The target is the bacterial nucleoid-associated protein ENW10_11795, or possibly one domain of it: MPVADIDLSALLKQAQALQEQFKRMQEEAASKTVEAQSGGGMVRVTADGSMRIRKIEIDPMLIGANDKAMLEDLIVVAVNDALARAQSLVTEQLGRLGPLAGLKLPGFGD

The starting binder is a nanobody (VHH): QVQLVESGGGLVQAGGSLRLSCAASGSISNAILVGWYRQAPGKQRELVAAILRSGKIIYADSVKGRFTLSRDNAKNTVYLQMNSLKPEDTAVYYCNVDLGGSYWGQGTQVTVSS

The two are predicted to dock like this:
């Protein structure tokens, strides 16, 4: 009587490969950066794929304008854009797991 | 999402004038910053003039006294009047608006012949 053979050794190897790919993806994403700007480039923000802000650069002209509320708003614009770009970086890295993410496990639910 | 369309660029002799327009698809009256930037071939993009939220207008030193920035909130349009144009003003001119997000137009070419 044929019973569906679940090769647990093969499933374990595939799980280990996925875990290793995920670890490499996390390390690679954390080492990559993206940049966003506001105020025509007078505020520049650098973020990485671990969703951390690495640097904020502000043109002295904006400091000299002496408008704290405007500067704060421009920083928010640039930070949010930088984080959105960092999220896109992570999404691209997840796409590199695509062949392994398509693994179907027999008998396990979603 | 705000779309910006620049117009008014072209070829002009030194000493001449041009008026650039930037039409926005929505209200810009509450913008954090509205301005014009330019990029010449092989150079970094630089500020030309900007209207701050306070209503104060700042100009790059290279254009002070020659360029005038204004806006018409009813038309959602920003203008750059460029007088006494010089060959070094040759660049692609971009409109930029910061309004929850940072939005750019496609650019309009200004060429000043000697």
């Amino acid at each position: 009587m044929p019973v569906a053979d679940i090769d647990l050794s093969a499933l374990l190897k595939q799980a280990q490969a996925l875990q290793e790919q995920f670890k490499r993806m996390q390390e690679e994403a954390a080492s990559k950066t993206v940049e966003a700007q506001s105020g025509g480039g007078m505020v520049r923000v650098t973020a990485d794929g671990s969703m951390r802000i690495r640097k904020i650069e502000i043109d002295p002209m904006l400091i000299g304008a002496n408008d704290k509320a405007m500067l704060e708003d421009l920083i928010v614009v640039a930070v949010n854009d930088a984080l959105a770009r960092a999220q896109s970086l992570v999404t691209e890295q997840l796409g590199r797991l695509g062949p392994l993410a398509g693994l179907k496990l027999p008998g396990f639910g979603d | 999402q705000v779309q910006l369309v620049e117009s008014g660029g072209g070829l002009v002799q030194a000493g001449g004038s041009l008026r650039l327009s930037c039409a926005a698809s929505g209200s810009i009256s509450n913008a954090i910053l509205v301005g014009w930037y330019r990029q010449a071939p092989g150079k970094q993009r630089e500020l030309v003039a900007a209207i701050l939220r306070s209503g104060k207008i700042i100009y790059a030193d290279s254009v002070k006294g020659r360029f005038t920035l204004s806006r018409d909130n009813a038309k959602n349009t920003v203008y750059l009047q460029m007088n006494s144009l010089k060959p070094e003003d040759t660049a692609v001119y971009y409109c930029n608006v910061d309004l929850g997000g940072s939005y750019w137009g496609q650019g309009t070419q200004v060429t000043v012949s000697s």

Numbering is sequential along each chain, not an antibody scheme. The target site combines a glycine loop (G39 and G40, flanked by strand residues S38 and M42) with a largely hydrophobic helical surface (M61, A65, M70, L74 and V77), bordered by acidic D67 and D73. All structures and binding changes here are computational predictions, and none has been checked by experiment.

## Candidate 1: D98Y

Binder D98, in CDR3, rests against target S38 and L74 and hydrogen bonds to the G39 backbone. D98Y is predicted to be severely damaging. No reliable binding pose emerges, plausibly because a ring is too large to sit beside the loop.

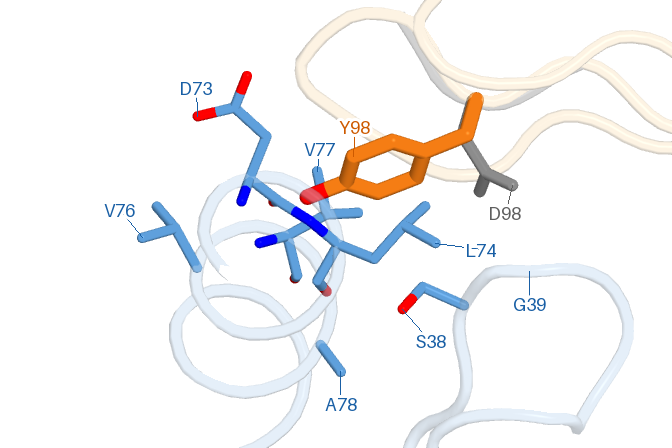
D98Y laid onto the earlier pose, with the old side chain gray, the new one orange and target residues, including S38, G39 and L74, blue. Here and below, any dashes link polar atoms that lie close in one sampled model; a bond that most other predictions lack is treated as absent in the text.

## Candidate 2: L52I/N96T/G101S/S102E

Binder L52 in CDR2 contacts target M70. In CDR3, N96 hydrogen bonds to the target's G40 backbone, while G101 and S102 graze target V77. The candidate is expected to be a weaker binder than the start. Its placement is uncertain, and no single mutation can be blamed.

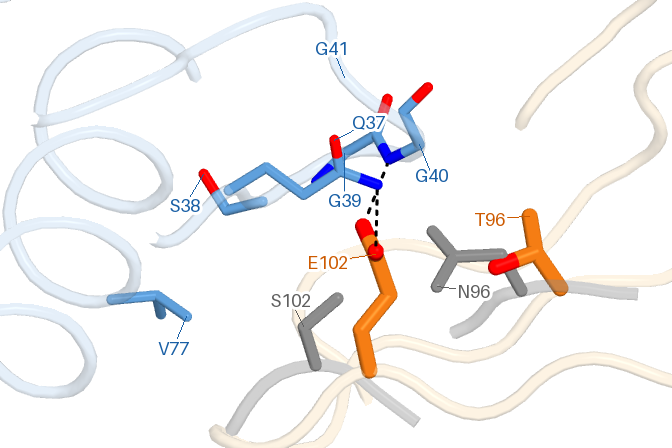
S102E and N96T near target Q37, S38, G40 and V77.

## Candidate 3: L52F

L52F puts a ring in place of the leucine lying against target M70. The prediction is weaker binding. With no dependable pose to inspect, crowding is only a possible explanation.

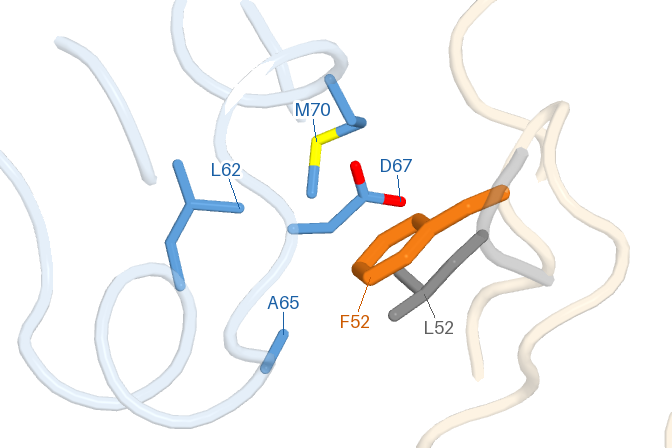
L52F with target L62, A65, D67 and M70.

## Candidate 4: S54T

S54T adds a methyl group to a CDR2 serine that just brushes target D67. It is predicted to be tolerated, without a gain, so it is not kept. Threonine makes the same faint contact, suggesting that this edge position contributes little.

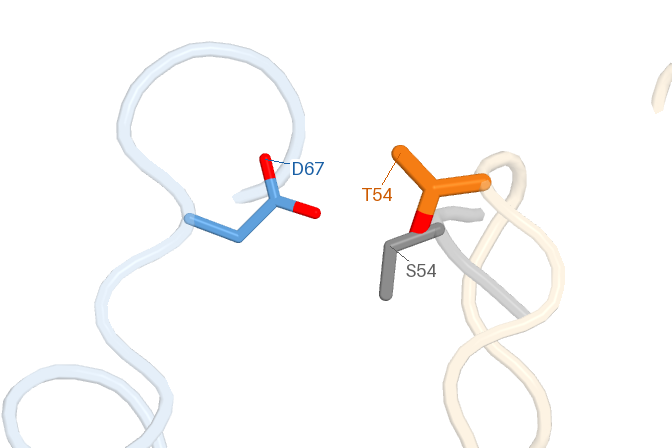
S54T beside target D67.

## Candidate 5: I32K

Binder I32, in CDR1, nestles among target M70, D73 and L74. With I32K, the nanobody is expected to be a much weaker binder, and it cannot be placed with confidence. Lysine could in principle pair with D73, but putting a charge against two hydrophobic residues probably costs more.

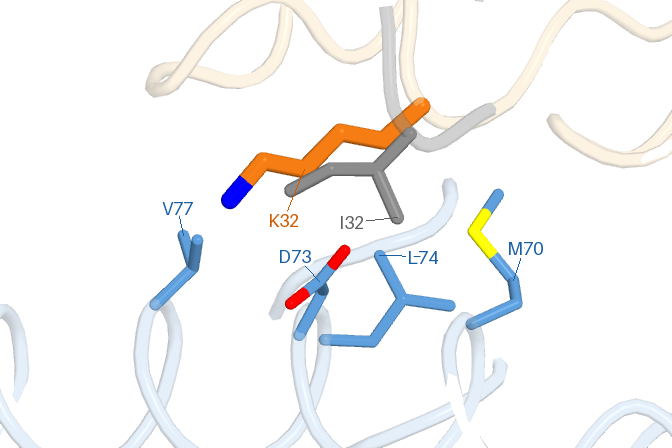
I32K among target M70, D73, L74 and V77.

## Candidate 6: L33M/S54R/K56L/D98F

Binder L33 in CDR1 and D98 both touch target G39 and L74, while S54 and K56 in CDR2 skim target D67 and A65, respectively. Replacing all four is predicted to be highly damaging. The pose is unresolved. A ring at 98 is a suspect, given D98Y, but its effect is not isolated.

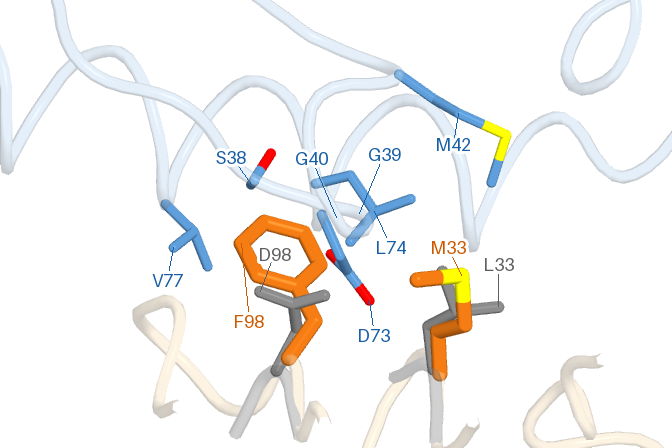
D98F and L33M laid onto the earlier pose, near target S38, G39, M42 and L74.

## Candidate 7: I32W/L33Y/L52W/S102N

Aromatics replace binder I32, L33 and L52, which together cover target M70 and L74, and peripheral S102 becomes asparagine. Far weaker binding is expected, and no convincing complex forms. Three large rings may be more than this surface can accommodate.

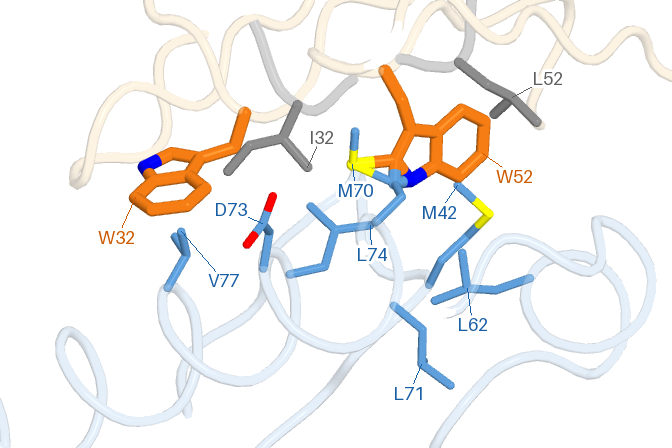
L52W and I32W with target L62, M70, D73 and L74.

## Candidate 8: I32L

I32L moves the branch point of the side chain contacting target M70, D73 and L74. It is predicted to be damaging. Leucine keeps those partners, binder S54 gains a hydrogen bond to target D67, and binder I58 reaches target A65. However, binder L33 and Y37 lose their packing against target L74 and G39, respectively. The likely problem is a trade of central contacts for peripheral ones.

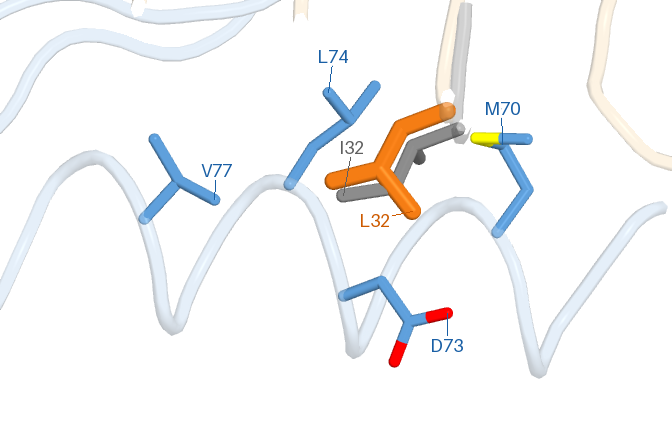
I32L against target M70, D73, L74 and V77.

## Candidate 9: L33N

L33N substitutes a polar amide for the leucine touching target G39 and L74. This candidate is expected to be a far weaker binder and has no trustworthy pose. Since the two side chains are similar in size, lost hydrophobicity is the likely cause.

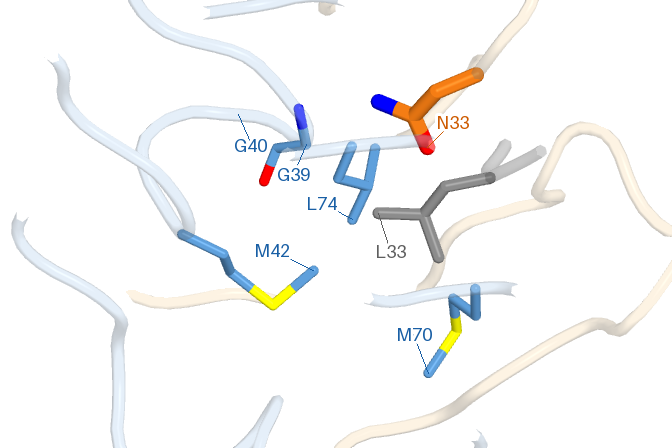
L33N near target G39, M42, M70 and L74.

## Candidate 10: I32V

I32V trims one carbon from the side chain facing target M70, D73 and L74. Predicted binding weakens. Valine contacts target D73, L74 and V77 but loses M70. Binder L33 also leaves target G39, and the hydrogen bond to the target's G40 backbone passes from binder N96 to Y37. Isoleucine's extra reach seems to help seat the interface.

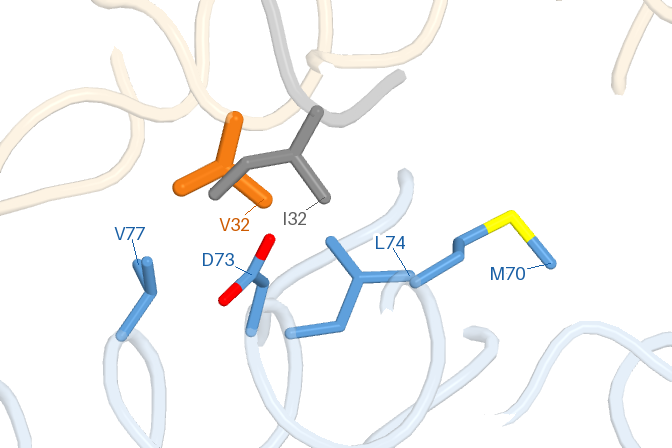
I32V with target M70, D73, L74 and V77.

## Candidate 11: G55D

G55D adds an acid at a CDR2 position with no lasting target contact. Binding is expected to stay about the same, so the mutation is dropped. Aspartate finds no steady partner either, which probably explains the indifference.

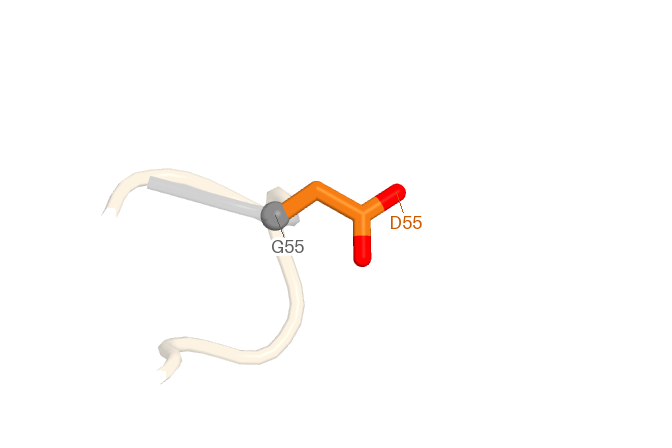
G55D, with no target residue close enough to draw.

## Candidate 12: I32T

I32T brings a hydroxyl to the position resting on target M70, D73 and L74. The change is predicted to be strongly damaging, and the binding mode becomes uncertain. Threonine is shaped like valine yet fares worse, which points to a penalty for polarity on top of lost reach.

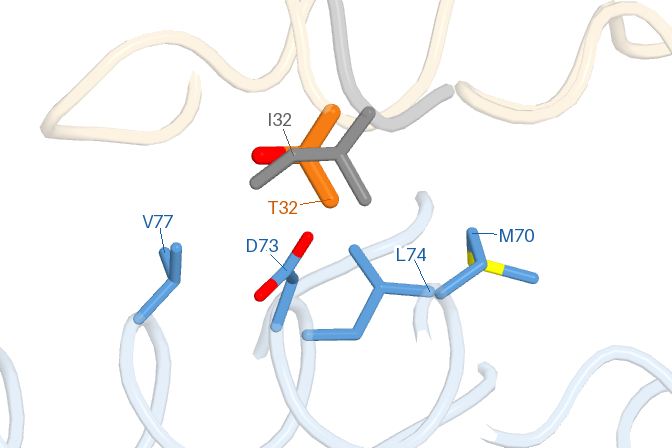
I32T facing target M70, D73, L74 and V77.

## Candidate 13: L33V

L33V shortens the side chain spanning target G39 and L74. The result is expected to be a weaker binder. Valine holds L74 but loses G39. Alongside the larger setback from L33N, this suggests that binder position 33 needs both hydrophobicity and length.

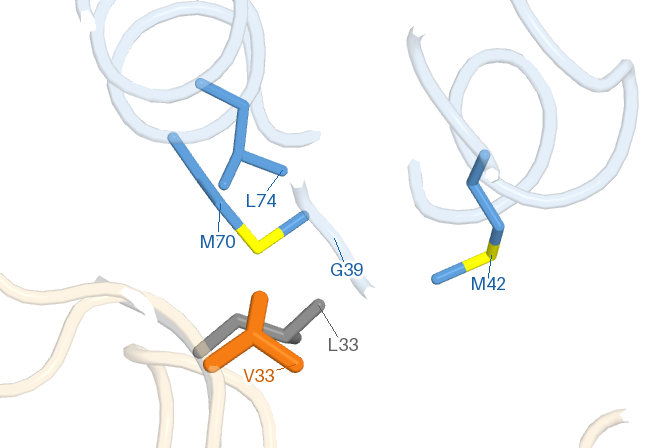
L33V beside target G39, M42, M70 and L74.

## Candidate 14: V34T

Binder V34, in CDR1, has no persistent contact with the target. V34T is predicted to be advantageous, and this candidate replaces the start as the running best. Threonine makes no steady target contact either, so the contacts do not explain the gain.

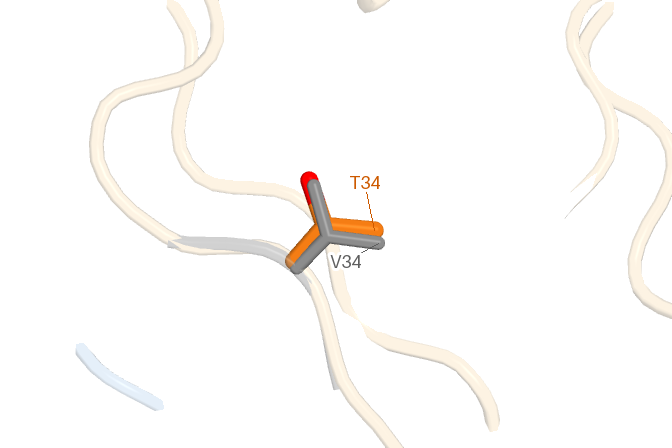
V34T, with no target residue near enough to show.

## Candidate 15: D98N

On the V34T background, D98N neutralizes the aspartate that touches target S38 and L74 and hydrogen bonds to the G39 backbone. The candidate is expected to be a stronger binder, making V34T/D98N the running best. Asparagine keeps the G39 bond and the L74 contact, though not S38. Binder S102 now presses against target S38, and binder N96 against target G40. A small neutral amide is probably easier to bury here than a charge, and avoids tyrosine's bulk.

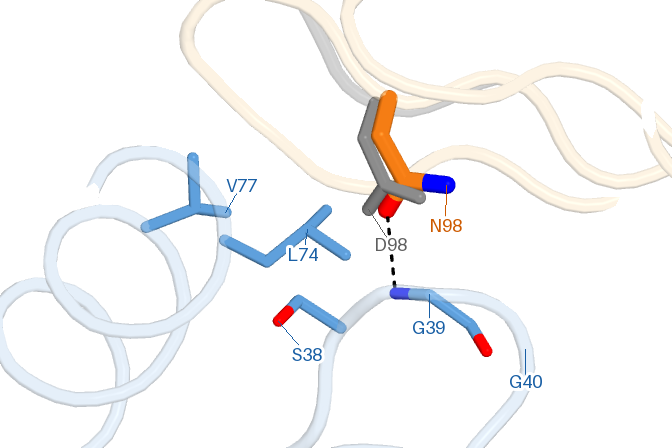
D98N with target S38, G39, G40 and L74.

## Candidate 16: L33R/S54P/I58V/S102D

In the running best, L33 contacts target G39 and L74, and S102 contacts target S38. CDR2 residues S54 and I58 lightly touch target D67 and A65, respectively. This set is predicted to be very damaging and yields no settled pose. Charge at 33 would conflict with that position's apparent hydrophobic preference, though the other mutations may contribute.

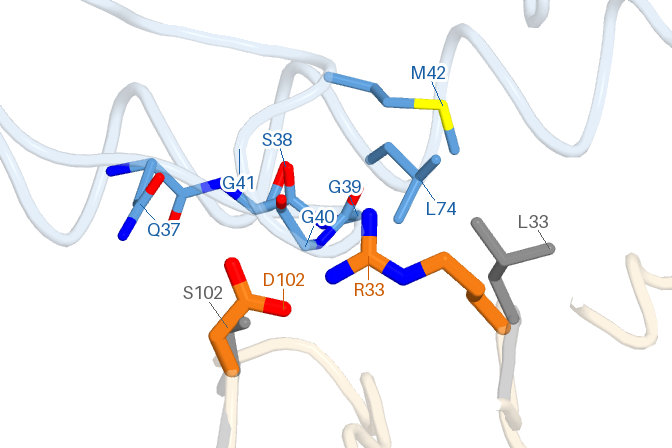
L33R and S102D laid onto the earlier pose, near target Q37, S38, G39 and L74.

## Candidate 17: G101V

G101V gives a branched side chain to a CDR3 glycine that only grazes target V77. Binding is expected to be much weaker than for the running best, and the model cannot position the binder reliably. CDR3 may need either the space or the backbone angles that glycine allows.

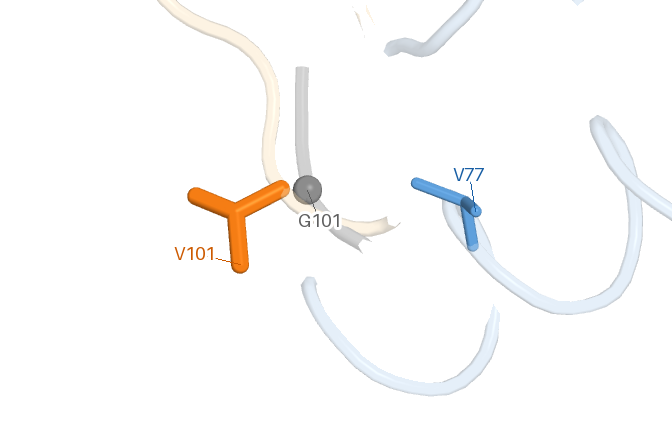
G101V next to target V77.

## Candidate 18: I32W/L33Y/L52Y/G101Q

Binder I32 and L33 share target L74, binder L52 now lies against target D67 and M70, and binder G101 skirts target V77. Mutating them together is predicted to do heavy damage, leaving no credible pose. Aromatic crowding and loss of the glycine are both plausible causes and cannot be separated.

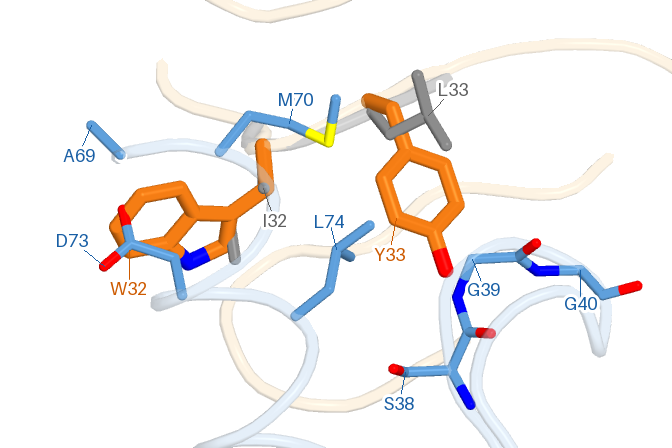
I32W and L33Y laid onto the earlier pose, with target G39, M70, D73 and L74.

## Candidate 19: L33M/L52A/I58W/G100E

Binder L33 contacts target G39 and L74, and binder L52 contacts target D67 and M70. Binder I58 and G100 scarcely reach target A65 and V77, respectively. The combination is expected to be a stronger binder and becomes the running best.

M33 keeps leucine's partners and adds target M70, while W58 spreads across target M61, A65 and M70. A52 retains only glancing contacts, E100 stays marginal, and binder K56 loses a hydrogen bond to the target's A65 backbone. Broader hydrophobic coverage probably outweighs the losses, with alanine perhaps making room for tryptophan, but no mutation here was tested alone.

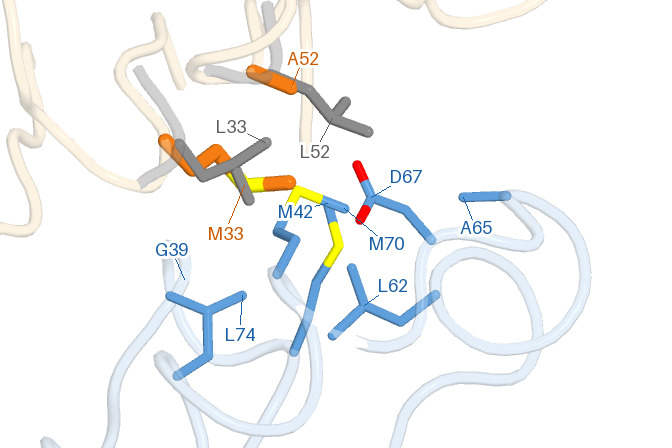
L33M and L52A with target G39, D67, M70 and L74.

## The final design

The overall best carries L33M/V34T/L52A/I58W/D98N/G100E and is expected to be a much stronger binder than the start, with a confidently modelled interface: QVQLVESGGGLVQAGGSLRLSCAASGSISNAIMTGWYRQAPGKQRELVAAIARSGKIWYADSVKGRFTLSRDNAKNTVYLQMNSLKPEDTAVYYCNVNLEGSYWGQGTQVTVSS

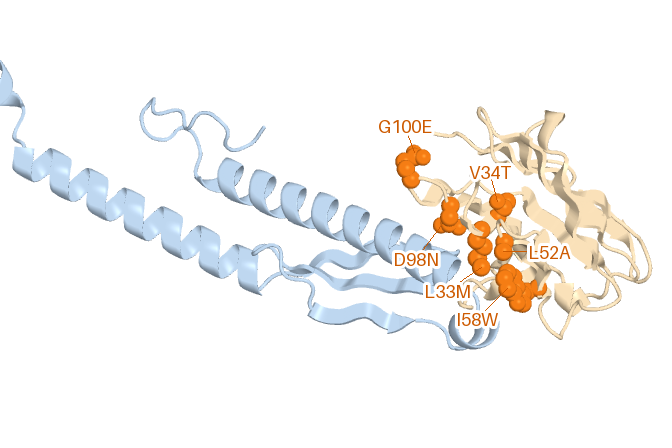
The final complex, with the target pale blue, the binder pale orange and side chains that differ from the start as orange spheres.

## What this target wants

On the target's helical surface, the predictions favor closely fitted hydrophobic side chains. Binder position 32 prefers isoleucine over every alternative tried, and 33 suits leucine or, in the final combination, methionine. That combination also pairs a small residue at 52 with tryptophan at 58. Binder R53 forms a salt bridge with target D73, and framework L47 covers target M42 and M61, though neither was varied.

At the target's glycine loop, the predictions favor neutral groups that hydrogen bond to the backbone: binder N98, together with N96 and framework Y37. Binder S102 and W104 pack alongside. Away from close contact, threonine at 34 and glycine at 101 are preferred.

The predictions argue against polar or shortened side chains at binder positions 32 and 33, aromatic rings at 52 or 98, and several bulky substitutions crowded around target M70 and L74.